A binder for this site on the CsbD-like protein from Advenella faces a problem of mixed chemistry. The surface is largely helical, with greasy and aromatic side chains lying among acidic and basic ones. Covering the nonpolar groups frees water, but burying a charge without a partner costs energy. All structures and binding effects described here are computed, and none is measured.

The target sequence: MIIFKNKWKADAFKVILKERWINLSTDELTEIGGDPEKLMSILQFDYGYPRKAAEREVKSFWASYSAAHV

The starting antibody Fv: VH: EVQLQESGAELVRPGTSVKMSCKAAGYTFTKVRIGWVKQRPGHGLEWIGDIHLGNRNINYNEKFKGKATLTADTSSSTAYMQLSSLTSEDSALYYCARLYFGDGIITDYWGQGTLVTVSA VL: DIVMTQSPASLSASVGETVTITCRASENINNKLTWYQQKQGKSPQLLVYNADNLAEGVPSRFSGSGSGTQFSLKINSLQPEDFGSYYCQHLYDTPYTFGTGTKLEIK

Predicted starting complex, target first:
């Protein structure tokens, strides 16, 4: 779970999410926020990801993001 | 207030196809999937697949790929299932069920079932 | 595919008794276990979702428990209307497979 200090950082993260998952809508990006479990659920329910594939991709994304923004 | 109305019983011949419907009455498009379930005596309940009413994304059980085809009409909130190349093994009661995404995936409503009888 | 093993296959009990039905998943499904009641000639009815949440309108004599791979449905103080079949289903990953079912007969 990432908690953003300000709207600008939250909006920048939405851009990075959108770049990784181009089909996410503006409403979905807002719903996700910084919550990886919310992203997994959306990928599974709305986009038909197998659960394990969603878990792997979200974990990989969070690890890469965290390494780049330490 | 949500009701799933399935189409009526079908008596059909082997080698033909049948298409059944599941209408989500009293509800408009939301984050909803319609799942399809086969029930035969001695075989319990089998998940066939599900379709997202909003974007028509489909998940099939591999066992039913090539047998079942799922479609949907978002404007009428109606899901369809076509069964092809019918055999006696396809004689069953077929349910639709609503998959709702809230705090996890939940199956909260079921249709009354469509009975398919495949007879020579 | 995740295999759901349900036991017992059938059971008889008297009104007022307490019964427990179990469901085992072949792999971890977290809490994504659903229970249904199906009466003769009727569609399945949701009883429990996410392992331990009672659906709206379900009497409090029903309770679900478990996580991971082991799950139970408990029915306290059986009533005549509890007769029927019970199924578990996971909603963790597609395909959403069912247990083999338990037929509950009231003596």
């Amino acid at each position: 779970m990432i908690i953003f200090k300000n709207k600008w950082k939250a909006d920048a993260f939405k851009v990075i999410l959108k770049e990784r998952w181009i089909n996410l809508s503006t409403d979905e990006l807002t719903e996700i926020g910084g919550d990886p479990e919310k992203l997994m659920s959306i990928l599974q329910f709305d986009y038909g990801y197998p659960r394990k594939a969603a878990e792997r991709e979200v974990k990989s994304f969070w690890a890469s993001y965290s390494a780049a923004h330490v | 207030e949500v009701q799933l109305q399935e189409s009526g019983a079908e008596l059909v011949r082997p080698g033909t196809s049948v298409k059944m419907s599941c209408k989500a009455a009293g509800y408009t498009f939301t984050k909803v999937r319609i799942g399809w379930v086969k029930q035969r005596p001695g075989h319990g309940l089998e998940w066939i697949g599900d379709i997202h009413l909003g974007n028509r994304n489909i998940n099939y059980n591999e066992k039913f790929k090539g047998k079942a085809t799922l479609t949907a009409d978002t404007s009428s909130s109606t899901a369809y299932m076509q069964l092809s190349s019918l055999t006696s093994e396809d004689s069953a009661l077929y349910y639709c069920a609503r998959l709702y995404f809230g705090d996890g995936i939940i199956t909260d409503y079921w249709g009354q079932g469509t009975l398919v009888t495949v007879s020579a | 595919d995740i295999v759901m093993t349900q036991s017992p296959a059938s059971l008889s009990a008297s009104v007022g008794e307490t019964v427990t039905i179990t469901c085992r998943a072949s792999e971890n499904i977290n809490n994504k276990l659903t229970w249904y009641q199906q009466k003769q000639g009727k569609s399945p009815q949701l009883l429990v979702y996410n392992a331990d949440n009672l659906a709206e309108g379900v009497p409090s004599r029903f309770s679900g428990s478990g996580s991971g791979t082991q799950f139970s449905l408990k029915i306290n103080s059986l009533q005549p209307e509890d007769f029927g079949s019970y199924y578990c289903q996971h909603l963790y990953d597609t395909p959403y497979t069912f247990g083999t079912g338990t037929k509950l007969e009231i003596k």

Residues are numbered sequentially along each chain. H: marks the binder's heavy chain and L: its light chain, and residues without a prefix belong to the target.

In the starting model, H:Arg33, H:His52, H:Leu99, H:Phe101 and H:Ile105 surround Phe45. H:Lys31 forms salt bridges with Glu31 and Asp46, while L:Tyr92 and L:Asp93 lie against Arg51. This design is the current lead at the outset, and edits carry forward only when a trial beats the lead.

## Trial 1

If the binder undergoes H:R33S, H:N59S and L:E27P, its complex with the target is predicted to form less readily. In the current lead, H:Arg33 of CDR-H1 lies against Phe45 and hydrogen-bonds to its backbone, L:Glu27 pairs with Lys52, and H:Asn59 only grazes Gly48. The variant cannot be placed reliably. Serine probably lacks arginine's reach, and proline has no charge to offer Lys52.

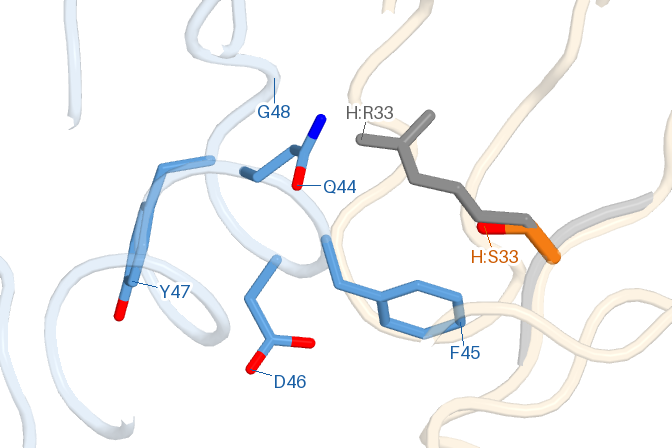
H:R33S near target Phe45 and Asp46, overlaid on the earlier pose, with the old side chain gray, the new one orange and target residues blue. Here and below, any dashes link polar atoms that lie close in one sampled model; the description keeps to bonds found in a majority of the models.

## Trial 2

With H:N57F, L:E27W and L:D93Y in place, predicted binding is much weaker than for the current lead. H:Asn57 normally rests on Tyr47, L:Glu27 pairs with Lys52, and L:Asp93 lies along Arg51, hydrogen-bonding to its backbone. No dependable binding mode emerges. Replacing the acids with bulky rings plausibly suits this basic patch poorly.

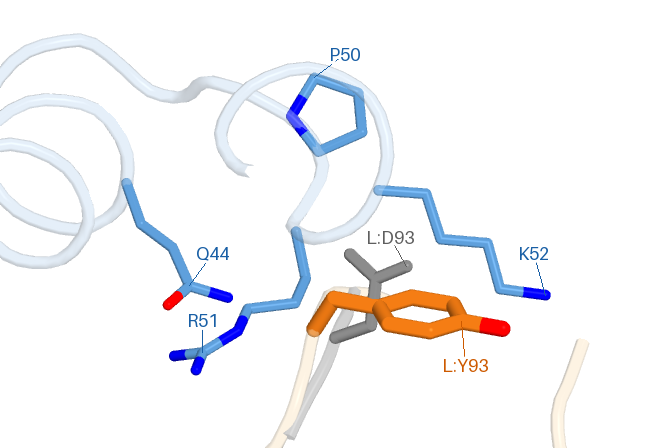
L:D93Y near target Arg51 and Lys52, overlaid on the earlier pose.

## Trial 3

The H:R33H, H:Y100W variant's affinity is estimated to be lower than the current lead's. H:Tyr100, in CDR-H3, only brushes Phe45, so H:Arg33 has more contact to lose. Histidine is shorter and mostly neutral, and may miss the Phe45 backbone, although the variant's position is too uncertain to tell.

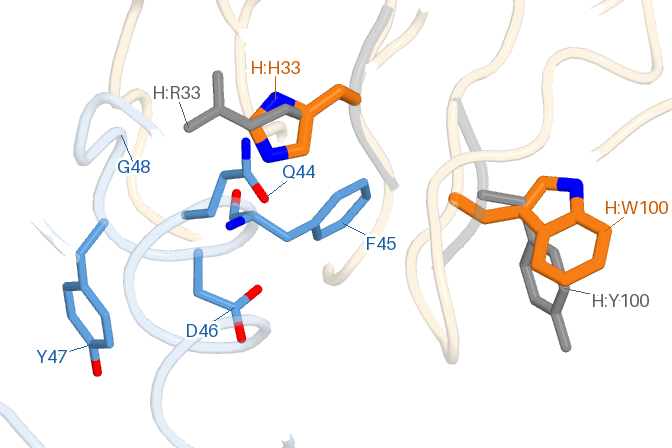
H:R33H and H:Y100W near target Phe45, overlaid on the earlier pose.

## Trial 4

With H:F101Y and H:G102Y, predicted binding improves. H:Tyr101 rests on Ser41 and Phe45 just as phenylalanine does, and position 102 has no lasting target contact before or after. Elsewhere, H:Lys31 loses its salt bridge to Glu31, H:His52 leaves Phe45, and L:Tyr92 loses a hydrogen bond to Glu55. These contacts do not explain the gain, though replacing a flexible glycine might steady CDR-H3. Both edits join the current lead.

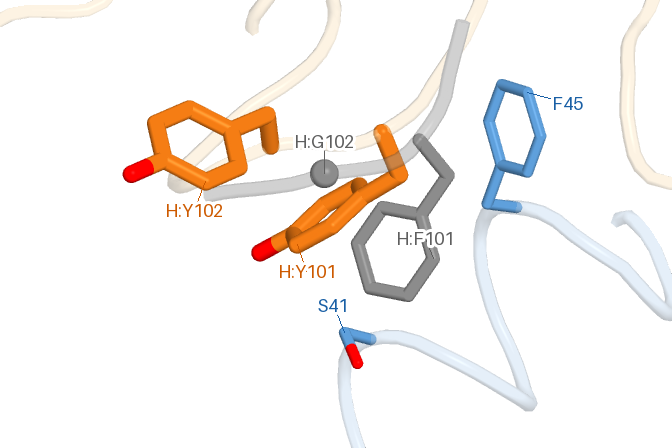
H:F101Y and H:G102Y with target Ser41 and Phe45.

## Trial 5

If the binder takes H:R33E and H:Y100H, the complex is expected to form far less readily, and the model finds no convincing arrangement. H:Tyr100 has only a glancing contact with Phe45 to give up. Glutamate at H:33, however, cannot donate arginine's hydrogen bond to the backbone, and its charge may be repelled by nearby Asp46.

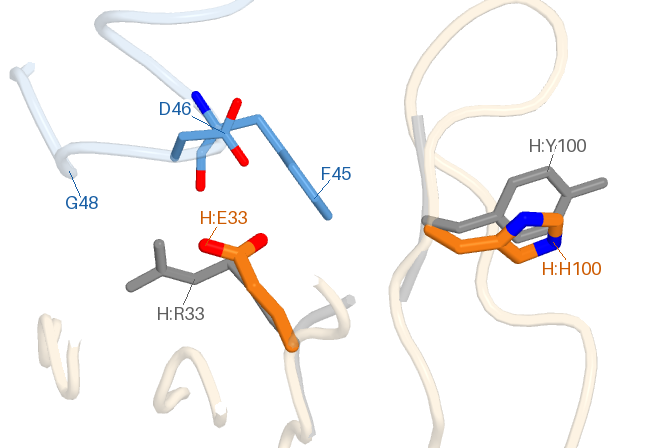
H:Y100H and H:R33E near target Phe45 and Asp46, overlaid on the earlier pose.

## Trial 6

With H:K31Q and H:R33N in place, computed binding is much weaker than for the current lead. There, H:Lys31 forms salt bridges with Glu28 and Asp46, while H:Arg33 holds Phe45. The variant has no trustworthy placement. Amides can hydrogen-bond but carry no charge, so CDR-H1 probably loses much of its attraction to this acidic surface.

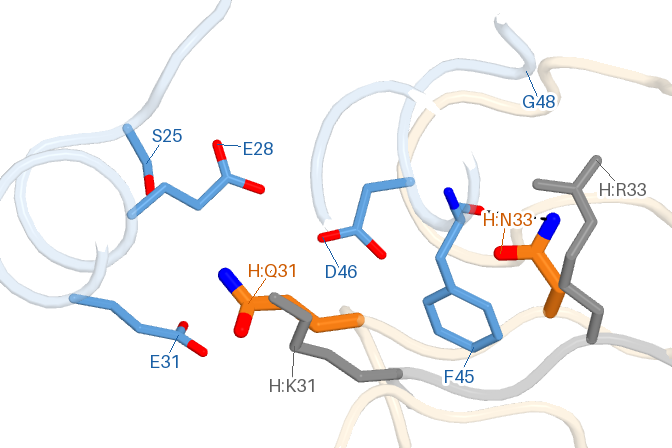
H:K31Q and H:R33N with target Glu28, Glu31, Phe45 and Asp46.

## Trial 7

The H:V32I, H:R33M, H:Y100F variant's estimated affinity is far below the current lead's. H:Val32 and H:Tyr100 sit at the fringe of Phe45, and their edits are conservative. Methionine resembles arginine's greasy stem but lacks its charged, hydrogen-bonding tip. The binding mode is again unresolved, suggesting that nonpolar length alone is insufficient at H:33.

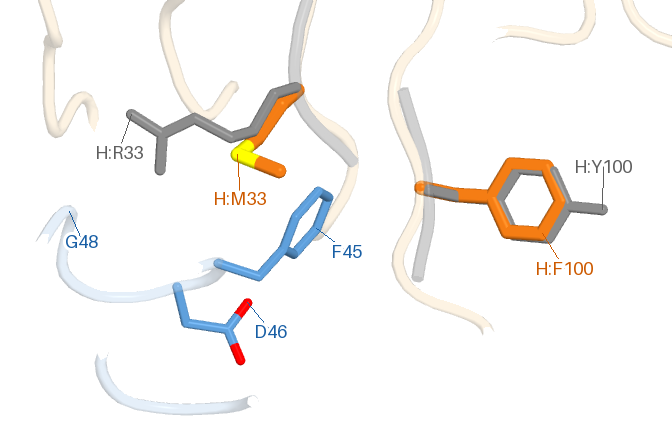
H:R33M and H:Y100F near target Phe45, overlaid on the earlier pose.

## Trial 8

With H:I105K, L:Y92F and L:D93E, predicted binding worsens sharply. H:Ile105 sits against Phe45, whereas its lysine replacement has no stable contact. In CDR-L3, L:Phe92 stays on Arg51, and L:Glu93 trades the hydrogen bond to that residue's backbone for a salt bridge with its side chain. The new ion pair apparently cannot offset the lost nonpolar contact and backbone bond.

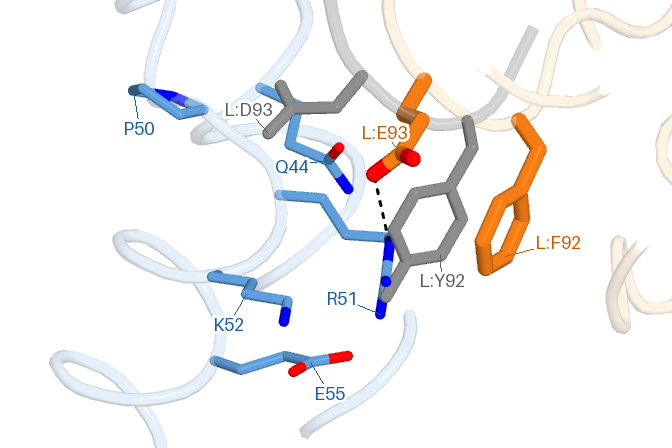
L:D93E and L:Y92F with target Arg51 and Glu55.

## Trial 9

If the binder undergoes H:N59K, H:Y101Q and L:E27Q, the complex is predicted to form about as readily. H:Lys59 settles against Gly48, which asparagine only skims. H:Gln101 gives up tyrosine's contact with Ser41 but keeps Phe45, reaches Ile42 and hydrogen-bonds to Glu31. L:27 is out of steady contact in both designs. Gains and losses may cancel, so a ring at H:101 does not seem obligatory. The current lead stays.

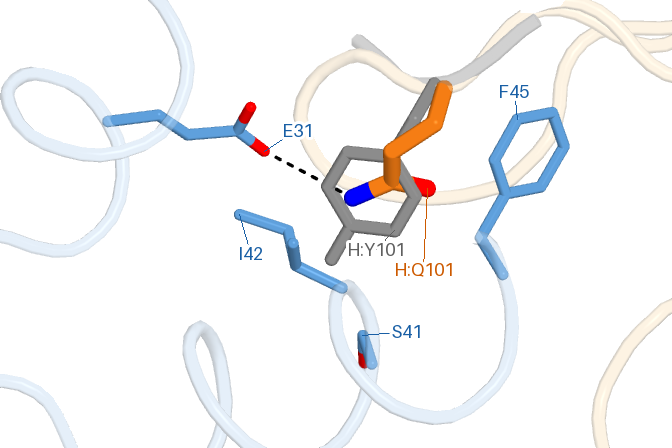
H:Y101Q with target Glu31, Ile42 and Phe45, with the old binder overlaid on the new pose.

## Trial 10

With H:Y100T and L:N30L in place, modelled binding is stronger than for the current lead. H:Thr100 grazes Phe45 as tyrosine does. L:Leu30, in CDR-L1, keeps asparagine's light touch on Arg51 and adds one on Glu37. The clearer changes are indirect: L:Lys32 gains a salt bridge with Glu37, while H:Leu99 slips off Phe45. A small repositioning that favors this ion pair could explain the gain. Both edits are carried forward.

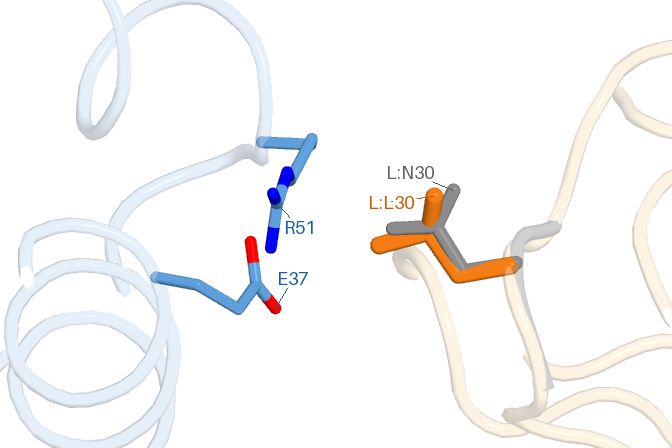
L:N30L with target Glu37 and Arg51, with the old binder overlaid on the new pose.

## Trial 11

The H:N57S, L:Y92L variant's affinity is estimated to be lower than the current lead's. H:Asn57, in CDR-H2, now hydrogen-bonds to the Tyr47 backbone, whereas the shorter serine merely brushes Asp46, Tyr47 and Gly48. L:Leu92 preserves tyrosine's main-chain hydrogen bond to Gln44 and its contact with Arg51. The missing bond to Tyr47 is the visible loss, but leucine may also cover Arg51 less well than a flat ring.

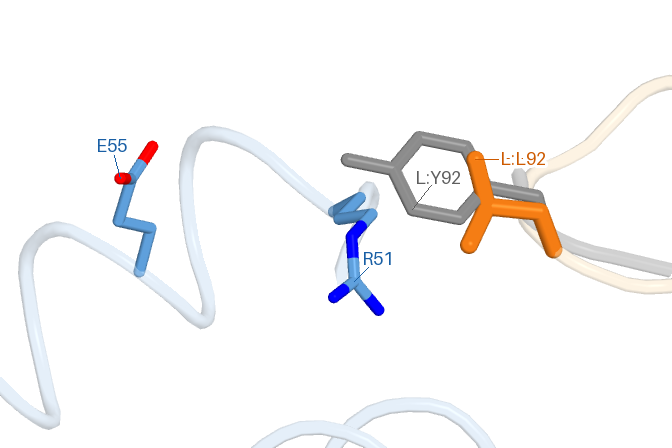
L:Y92L with target Arg51 and Glu55.

## Trial 12

With L:K32N and L:D93I, computed binding worsens greatly. Asparagine at L:32 loses the salt bridge to Glu37. L:Ile93 still touches Arg51 but cannot make aspartate's hydrogen bond to its backbone. Neighboring L:Tyr92 also lets go of Gln44 and Arg51. H:Leu99 returns to Phe45, which seems small compensation for loosening the light chain's hold.

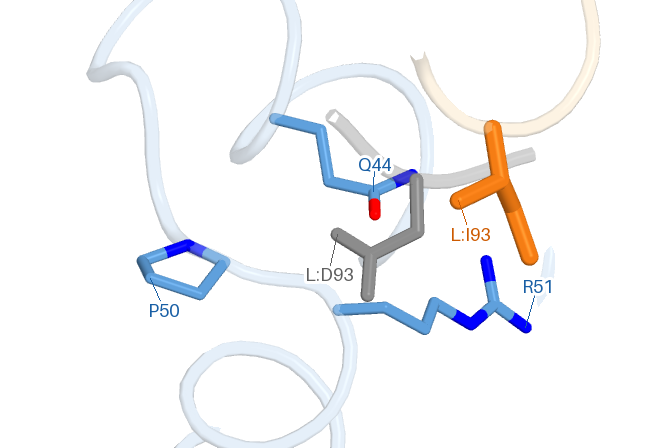
L:D93I with target Gln44, Pro50 and Arg51.

## Trial 13

If the binder takes H:H52N, H:T100V and H:Y101M, the complex is expected to form far less readily. In the current lead, H:His52 rests on Asp46, H:Thr100 skims Phe45, and H:Tyr101 covers Ser41, Ile42 and Phe45. The variant's placement is unreliable. Removing both rings may cost too much packing, but since the glutamine variant at H:101 holds its own, losing that ring is unlikely to be the whole explanation.

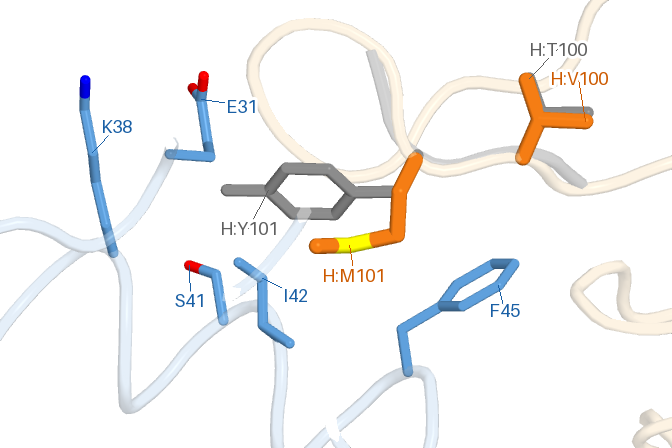
H:Y101M and H:T100V near target Ser41, Ile42 and Phe45, overlaid on the earlier pose.

## Trial 14

With H:N57F and L:Y92S in place, predicted binding is much weaker than for the current lead. H:Phe57 leans on Tyr47 instead of hydrogen-bonding to its backbone. L:Ser92 keeps the main-chain bond to Gln44 but exchanges tyrosine's packing against Arg51 for a hydrogen bond. The salt bridge between L:Lys32 and Glu37 also disappears. Serine probably leaves Arg51 too exposed, though any of these losses could contribute.

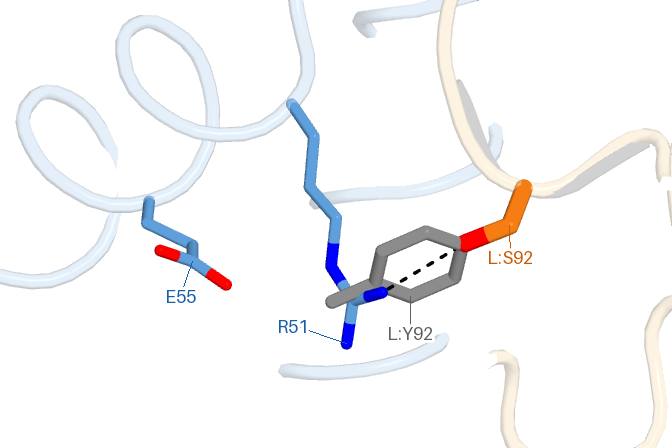
L:Y92S with target Arg51 and Glu55.

## Trial 15

The H:V32L, H:R33K, L:Y92K variant's estimated affinity is far below the current lead's. H:Leu32, like valine, only brushes Phe45. H:Lys33 reproduces arginine's contacts with Phe45 and adds a hydrogen bond to the Gln44 backbone. L:Lys92 retains its main-chain bond to Gln44 but no longer lies against Arg51. Repulsion between those positive side chains is a plausible cause, although the heavy-chain edits may share the cost.

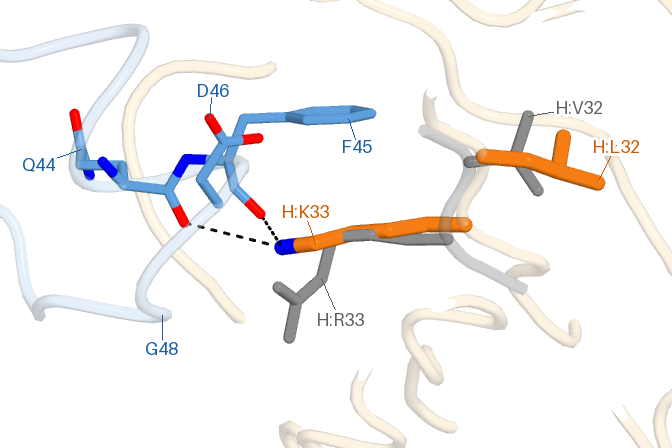
H:R33K and H:V32L with target Gln44 and Phe45.

## Trial 16

With H:K31T, H:R33S and L:D93Q, predicted binding worsens steeply, and no clear binding mode remains. In the current lead, H:Lys31 pairs with Glu28 and Asp46 and hydrogen-bonds to the Asn23 backbone. H:Arg33 and L:Asp93 bond to the backbones of Phe45 and Arg51, respectively. All the replacements are neutral, which probably weakens the charge match on both sides of the site.

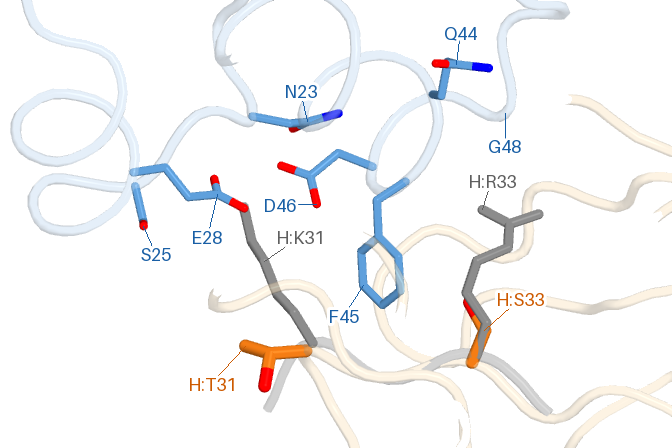
H:K31T and H:R33S near target Asn23, Glu28, Phe45 and Asp46, overlaid on the earlier pose.

## Trial 17

If the binder undergoes H:R33K and H:Y101F, the complex is predicted to form less readily. Lysine again keeps arginine's contacts with Phe45 and reaches the Gln44 backbone. H:Phe101 retains Ser41, Ile42 and Phe45 and adds Glu31, which also gains a hydrogen bond from the H:Asp103 main chain. H:Asn57 loses its bond to Tyr47. The contacts give no clear reason for the decline, though arginine's flat tip or tyrosine's hydroxyl may matter.

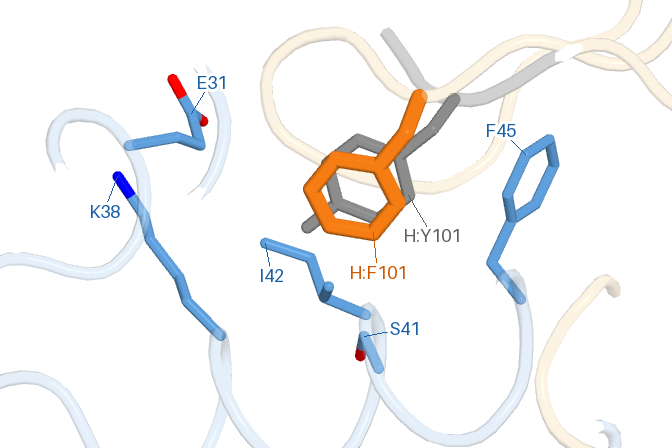
H:Y101F with target Glu31, Ser41, Ile42 and Phe45.

## Trial 18

With H:R56G, H:Y101W and H:D103G in place, modelled binding is stronger than for the current lead. H:Trp101 keeps tyrosine's contacts with Ser41, Ile42 and Phe45, extends across Glu28, Glu31, Ile32 and Lys38, and hydrogen-bonds to Ser41. Glycine at H:103 removes an acid lying close to Glu31 and lightly touches Glu31, Lys38 and Ser41. Neither residue at H:56 has a steady target contact.

Elsewhere, H:Leu99 regains Phe45 and L:Tyr92 regains its hydrogen bond to Glu55, while H:Asn57 loses its bond to Tyr47. Broader packing and relief of charge repulsion probably both help, but their shares cannot be separated. All three edits are kept.

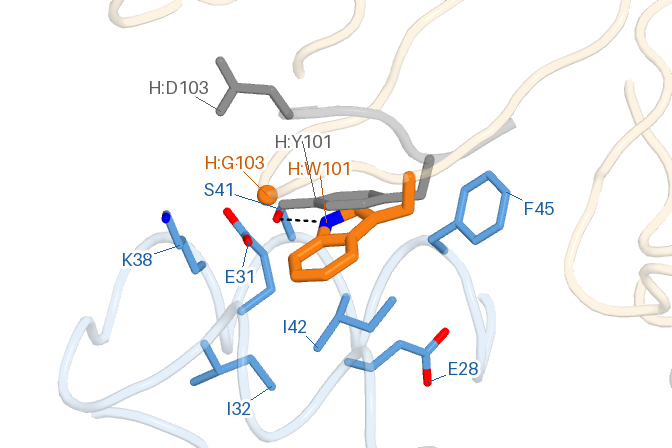
H:Y101W and H:D103G with target Glu31, Ile32, Lys38, Ser41, Ile42 and Phe45.

## The resulting design

The best design overall comes from trial 18. It differs from the start by H:R56G, H:Y100T, H:F101W, H:G102Y, H:D103G and L:N30L. Its predicted binding is far stronger than the starting design's, and its interface is modelled with confidence.

Its sequence: VH: EVQLQESGAELVRPGTSVKMSCKAAGYTFTKVRIGWVKQRPGHGLEWIGDIHLGNGNINYNEKFKGKATLTADTSSSTAYMQLSSLTSEDSALYYCARLTWYGGIITDYWGQGTLVTVSA VL: DIVMTQSPASLSASVGETVTITCRASENILNKLTWYQQKQGKSPQLLVYNADNLAEGVPSRFSGSGSGTQFSLKINSLQPEDFGSYYCQHLYDTPYTFGTGTKLEIK

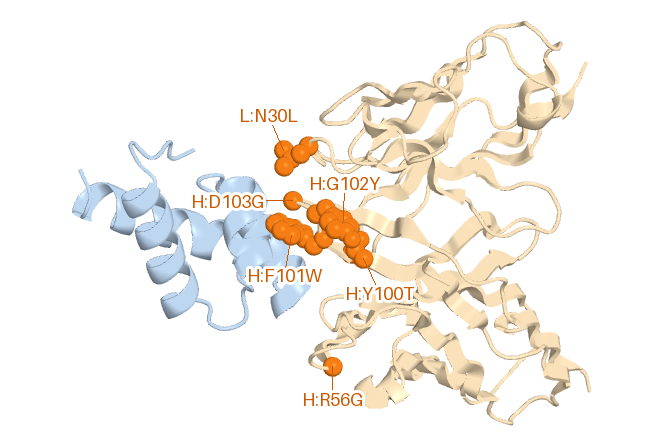
The whole final complex, with the target pale blue, the binder pale orange and the side chains that differ from the start as orange spheres.

## What the target wants

The predictions favor a nonpolar center around Phe45, supplied by H:Leu99, H:Ile105 and the stem of H:Arg33. Beside it, they favor tryptophan at H:101, broad enough to span the helical surface from Ile32 to Phe45 and able to hydrogen-bond to Ser41. Arginine is the preferred residue at H:33, where it also bonds to the Phe45 backbone. Every variant replacing it fares worse, always alongside other edits, and only lysine preserves a well-defined complex.

Around that center, the predictions favor matched charges and backbone hydrogen bonds. H:Lys31 serves Glu28 and Asp46, L:Lys32 serves Glu37, and H:Asn55 bonds to the Asp46 backbone. Arg51 is best met by tyrosine at L:92, which also reaches Gln44 and Glu55, and by the short aspartate at L:93.

Because the edits come in groups, the warnings are inferences. The predictions argue against neutralizing H:Lys31 or L:Lys32, putting a charge at H:105, setting a base against Arg51, or placing an acid near Glu31 or Asp46.